Biochemist: The target is the F subunit of a bacterial vacuolar H+-transporting two-sector ATPase: MDFYVIGDEHMVLGFGLVGIPGTIVSSGDQMLDEIKSVIEKNVKIIMVNERIADSVRDKIETMILKMDFPLVIEIPDRNGPLPDRKSLRELLKSSIGFSL

The starting nanobody, numbered sequentially along its chain, is: QVQLQESGGGLVMTGGSLRLSCAVSGRTISRLAIAWFRQAPGKEREFVSGMSWSGGTTYSADSVKDRFTISRDKTKNTVYLQMNSLKPEDTAVYYCAARFINFVGNYPPPSKYKYWGQGTQVTVSS

This is the structural model for those sequences.
């Protein structure tokens, strides 16, 4: 399992359409708990909703500081700069240099 | 702890070139989101150019995108900023900055970066 999504319903369902598993959360504390669970699944990349992660970003960083994996990536939902979203795969490739 | 050290600044004539280096210790640059910022006297720190974790995707401010190129050398754990066709308005202290958690889309503002270098002065004269 290479990818996991933790975010709001829109984000989780959107990535679900391309076969990426995820968990819907509504708070930073829920996100932290889910990251702890997902780390045990040996995934390589956790994609988190930027808005929800904002309040707990330092705690996420502390959690993964000494780990080679997972890598954590913030994905904006509705309030940040918005690139053209026609393809989530192309966005990830262009932004962080990897393909789904 | 991650540490960043800039070098390569100096005095250069309009139209000249400089290459800035940002040497990183404490973590591989493949696991950091790294960007260059600059601050002219009396101005706020502004984004110049940034690079994805993989090094394959780069972003630059519109004012420099045809003149400045960000690159890296993984074996030296160093990020570079090649600055060509320099203008007096490029005069500033240039900083490299890093954060652990990457992002998708546009680069975040300076307040979202945790680790900063000491800066290197670039002065462009006529």
């Amino acid at each position: 399992m290479d990818f996991y999504v933790i975010g709001d319903e829109h984000m989780v369902l959107g990535f679900g359409l391309v076969g990426i598993p995820g968990t819907i959360v509504s708070s930073g504390d829920q996100m932290l708990d889910e990251i702890k669970s997902v780390i045990e699944k040996n995934v390589k990349i956790i994609m988190v909703n930027e808005r929800i992660a904002d309040s707990v970003r330092d705690k996420i960083e502390t959690m993964i500081l000494k780990m080679d994996f997972p890598l954590v990536i913030e994905i904006p939902d509705r309030n940040g700069p918005l690139p053209d979203r026609k393809s989530l795969r192309e966005l990830l490739k262009s932004s962080i240099g990897f393909s789904l | 702890q991650v540490q960043l050290q800039e070098s390569g600044g100096g005095l250069v004539m309009t139209g000249g070139s400089l290459r800035l280096s940002c040497a990183v210790s404490g973590r591989t640059i493949s696991r950091l989101a790294i960007a260059w910022f600059r601050q002219a006297p009396g101005k706020e720190r502004e984004f110049v150019s940034g690079m994805s974790w993989s090094g394959g995707t780069t972003y630059s401010a519109d004012s420099v995108k045809d003149r400045f190129t960000i690159s890296r050398d993984k074996t030296k754990n160093t990020v570079y900023l090649q600055m060509n066709s320099l203008k007096p308005e490029d005069t500033a202290v240039y900083y490299c900055a890093a954060r652990f958690i990457n992002f998708v889309g546009n680069y975040p503002p300076p307040s979202k970066y945790k680790y900063w270098g000491q800066g290197t002065q670039v002065t462009v004269s006529s």

Structural biologist: All structures and binding effects here are predictions, not measurements.

Biochemist: With the starting binder as the reference, what does Y115F in CDR3 do?

Structural biologist: The reference has no reliable pose, so Y115 has no assignable partners. The mutation is predicted to be harmful. The mutant cannot be placed reliably either, leaving the cause unclear.

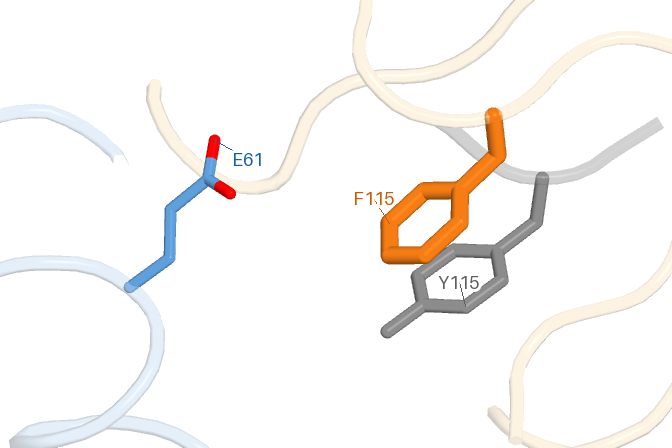
Y115F near target E61, with the old side chain gray, the new one orange and the target blue. Dashes in these pictures mark polar contacts in a single prediction; some don't hold up in repeat predictions, and the text doesn't count them.

Biochemist: What about R27H in CDR1?

Structural biologist: R27's partners are likewise unknown. The mutation is predicted to be harmless, but brings no gain and is not kept. H27 rests against target L65 and hydrogen-bonds to its backbone.

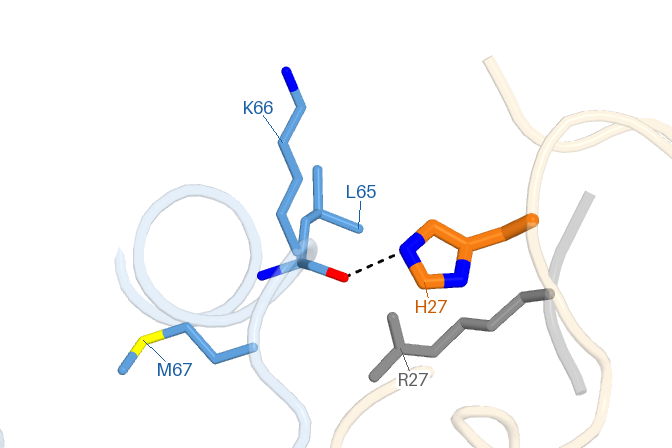
R27H beside target L65, K66 and M67.

Biochemist: And K112Y in CDR3?

Structural biologist: K112 has no dependable contacts to compare. The mutation is computed to be unfavorable, and the pose remains too uncertain to say why.

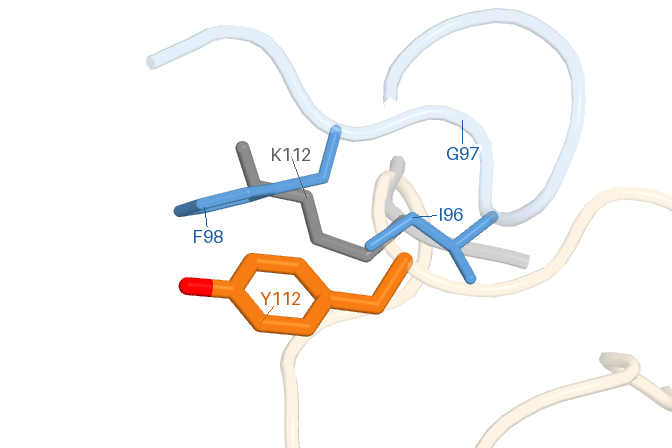
K112Y near target I96, G97 and F98, with the old binder overlaid on the new pose.

Biochemist: What does R99W do in the same loop?

Structural biologist: R99's contacts are also undefined. Tryptophan is predicted to be harmful, again without a trustworthy pose to interpret.

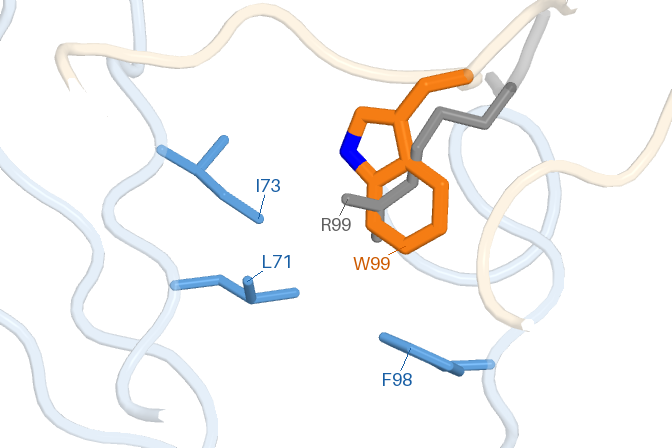
R99W near target L71, I73 and F98, with the old binder overlaid on the new pose.

Biochemist: And R99S?

Structural biologist: Replacing that same unplaced arginine with serine is predicted to be helpful, and this mutant becomes the reference. S99 hydrogen-bonds to target E61. A small polar side chain probably lets the loop settle where arginine and tryptophan are too bulky.

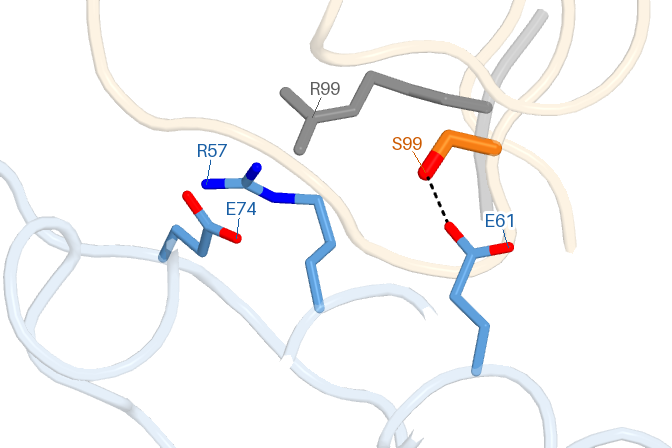
R99S with target R57, E61 and E74.

Biochemist: How does I101L in CDR3 fare?

Structural biologist: I101 nestles among target R57, I60, E61, V72 and E74, between helix and strand. Leucine is computed to be unfavorable. It loses target R57, while binder F100 loses its backbone hydrogen bond to target E61 and binder V104 leaves target S95. Isoleucine's branching seems to fit this site better.

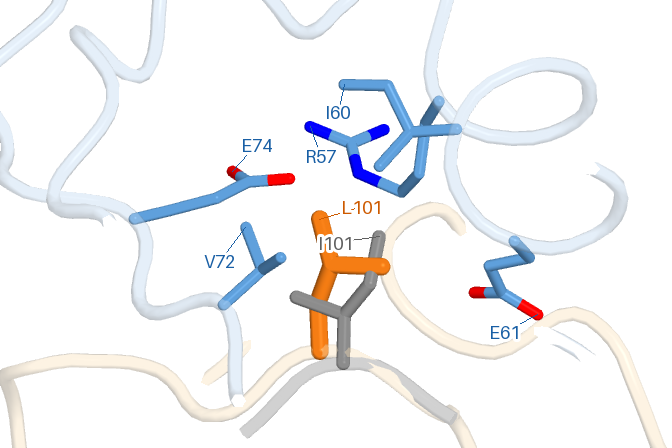
I101L among target R57, I60, E61, V72 and E74.

Biochemist: What about nearby F103L?

Structural biologist: F103 lies against target E74. The mutation is predicted to be harmful. Leucine keeps that contact, and binder K112 gains a salt bridge to target D54, but hydrogen bonds from binder S54, T57 and F100 to target I96, G97 and E61, respectively, disappear. The ring may help position the binder.

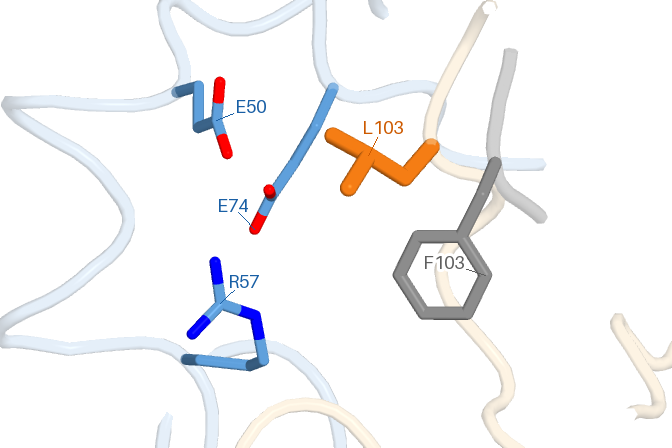
F103L with target E50, R57 and E74.

Biochemist: And F103W?

Structural biologist: Starting from the same contact with target E74, this is computed to be unfavorable. Tryptophan additionally reaches target E50 and R57, but the binder loses those T57 and F100 hydrogen bonds and V104's contact with target P76. Both smaller and larger replacements apparently disturb the fit, so phenylalanine stays.

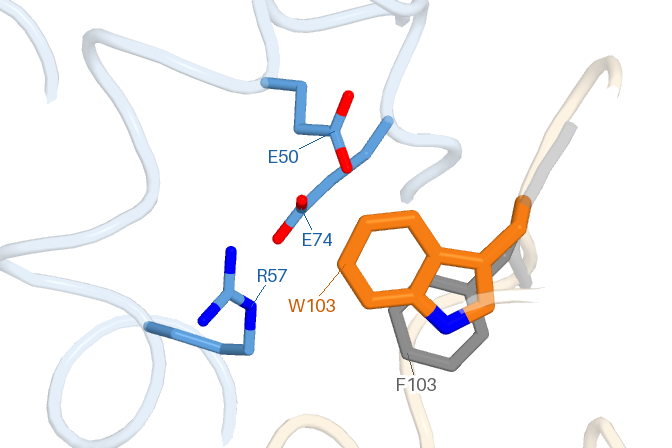
F103W with target E50, R57 and E74.

Biochemist: What happens with S54F in CDR2?

Structural biologist: S54 hydrogen-bonds to the backbone of target I96. Phenylalanine is predicted to be harmful. It trades that bond for contact with target L71, and binder F100's backbone bond to target E61 goes too. The added bulk may shift the binder.

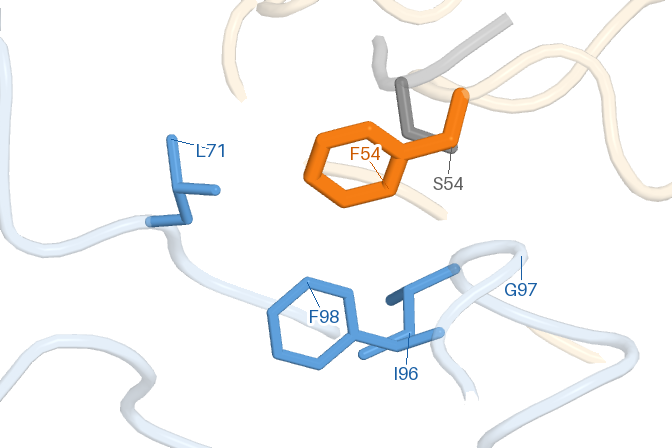
S54F with target L71, I96, G97 and F98.

Biochemist: And N102L in CDR3?

Structural biologist: N102 pairs backbone to backbone with target V72 and E74 and touches target I96. The mutation is computed to be favorable and joins R99S in the reference. Leucine keeps the pairing and lies against target L71 and I73. Covering these hydrophobic strand residues probably outweighs the hydrogen bonds lost from binder S54, T57 and V104.

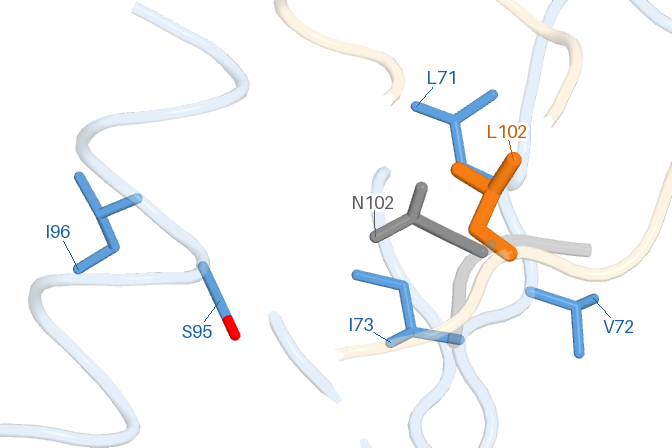
N102L with target L71, V72, I73, S95 and I96.

Biochemist: What does L102V do there?

Structural biologist: L102 has that backbone pairing and covers target L71 and I73. Valine is predicted to be harmful. The pairing survives, and binder V104 regains a backbone bond with target E74, but contact with target L71 is gone. Valine is probably too short to span both side chains.

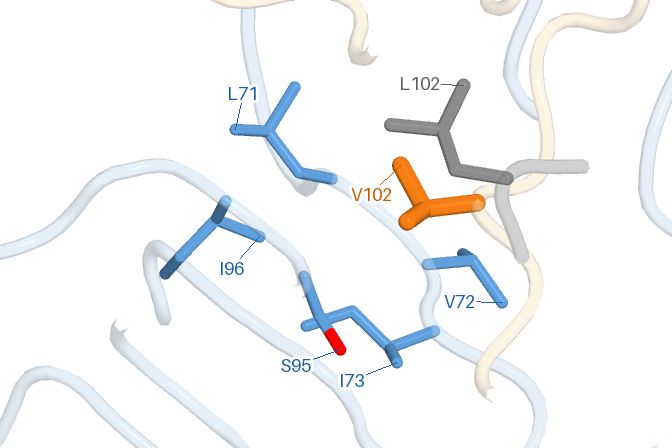
L102V with target L71, V72, I73, S95 and I96.

Biochemist: How about T57S in CDR2?

Structural biologist: T57 now has no lasting contact with the target. The mutation is predicted to be harmless, and the reference stays. Serine finds no regular partner either, so the missing methyl group probably matters little.

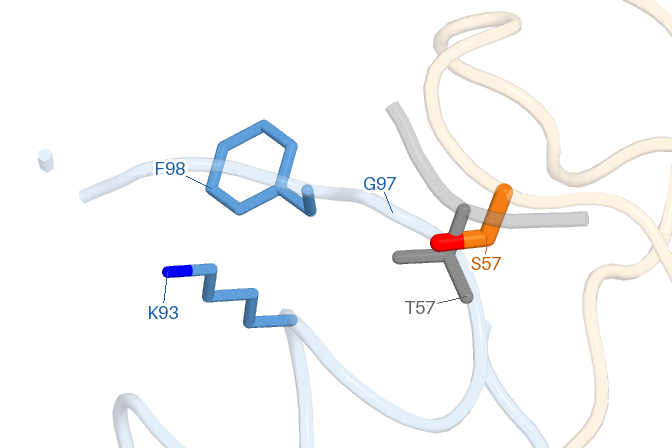
T57S near target K93, G97 and F98.

Biochemist: And F100V in CDR3?

Structural biologist: F100 leans on target helix residues E61 and L65, and its backbone hydrogen-bonds to that glutamate. Valine is computed to be strongly favorable, making R99S+F100V+N102L the reference. It keeps those contacts and adds target I64, while binder I101 gains a backbone bond to target E61. The compact side chain likely lets the loop sit closer to the helix.

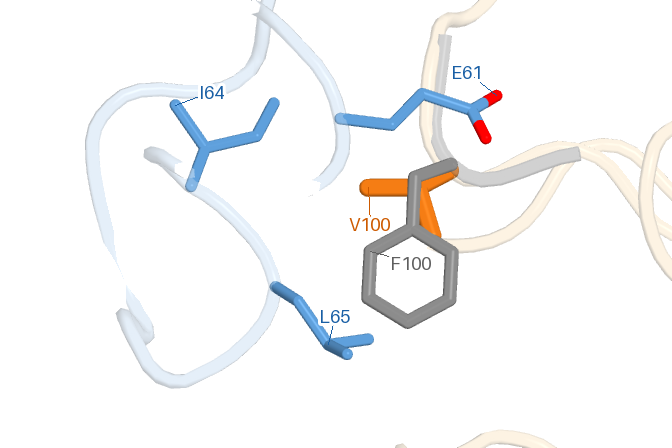
F100V with target E61, I64 and L65.

Biochemist: What does T57S do in this reference?

Structural biologist: Here T57 only grazes target S94. The mutation is again predicted to be harmless and is not kept. Serine has no persistent partner, and binder K112 loses its salt bridge to target D54, apparently at little cost.

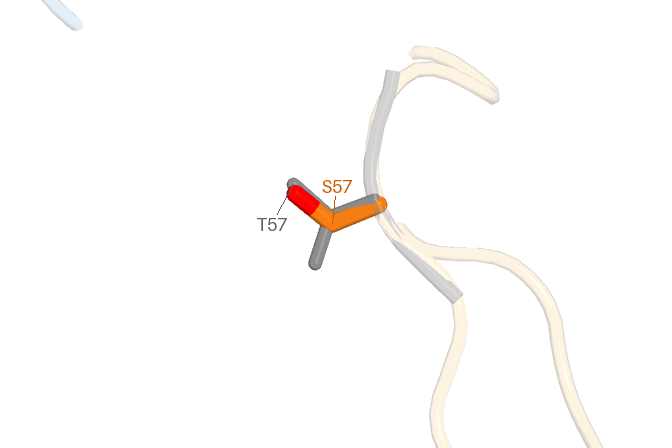
T57S with the old binder overlaid on the new pose and no target residue close enough to draw.

Biochemist: And S54N in the same loop?

Structural biologist: S54 now just brushes target I96. Asparagine is computed to be neutral, leaving the reference unchanged. It makes no stable contact, which suggests this position now contributes little.

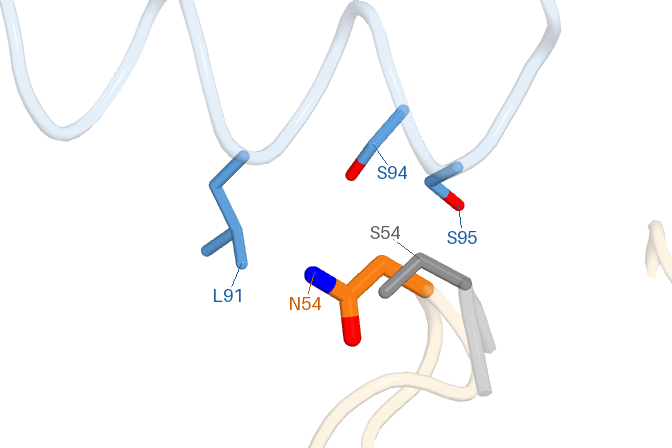
S54N near target L91, S94 and S95, with the old binder overlaid on the new pose.

Biochemist: What about S99Y in CDR3?

Structural biologist: S99 hydrogen-bonds to target E61. Tyrosine is predicted to be very harmful. It finds no steady partner, binder V100 and I101 lose their backbone bonds to target E61, and binder R31 loses its salt bridge to target D68. Binder K114 and Y115 engage target E61 instead, and binder S54 bonds to the backbone of target G97, without compensating. Bulk at 99 probably pushes the loop off the helix.

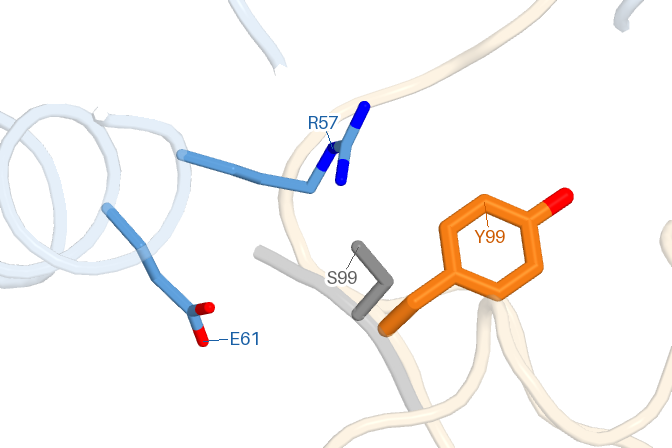
S99Y with target R57 and E61.

Biochemist: Which design comes out best overall?

Structural biologist: R99S+F100V+N102L, which has a confidently modelled interface and is predicted to be far better than the start: QVQLQESGGGLVMTGGSLRLSCAVSGRTISRLAIAWFRQAPGKEREFVSGMSWSGGTTYSADSVKDRFTISRDKTKNTVYLQMNSLKPEDTAVYYCAASVILFVGNYPPPSKYKYWGQGTQVTVSS

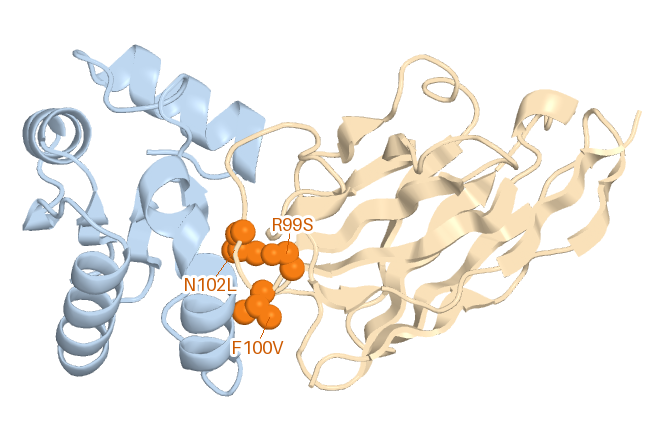
The final complex, with the target pale blue, the binder pale orange and the side chains of R99S+F100V+N102L as orange spheres.

Biochemist: So what does this target want from a binder?

Structural biologist: The predictions favor a CDR3 fitted closely to one target helix and the neighboring strand. Against the helix, they favor a small polar serine at binder 99 and a compact hydrophobic valine at 100, with target E61 held by the serine and the backbones of binder 100 and 101. Isoleucine at 101 bridges helix and strand. Leucine at 102 pairs with the strand backbone while covering target L71 and I73, and phenylalanine is preferred at 103.

Around this core, binder R27 bonds to the target backbone at the helix's end, binder R31 and K112 meet acidic target residues, and binder W53 and V104 add hydrophobic contacts, though their individual worth is less certain.

The predictions disfavor bulk at binder 99, phenylalanine at 54, leucine at 101, valine at 102, and leucine or tryptophan at 103. Above all, they argue against gaining contacts at the expense of the backbone hydrogen bonds to target E61.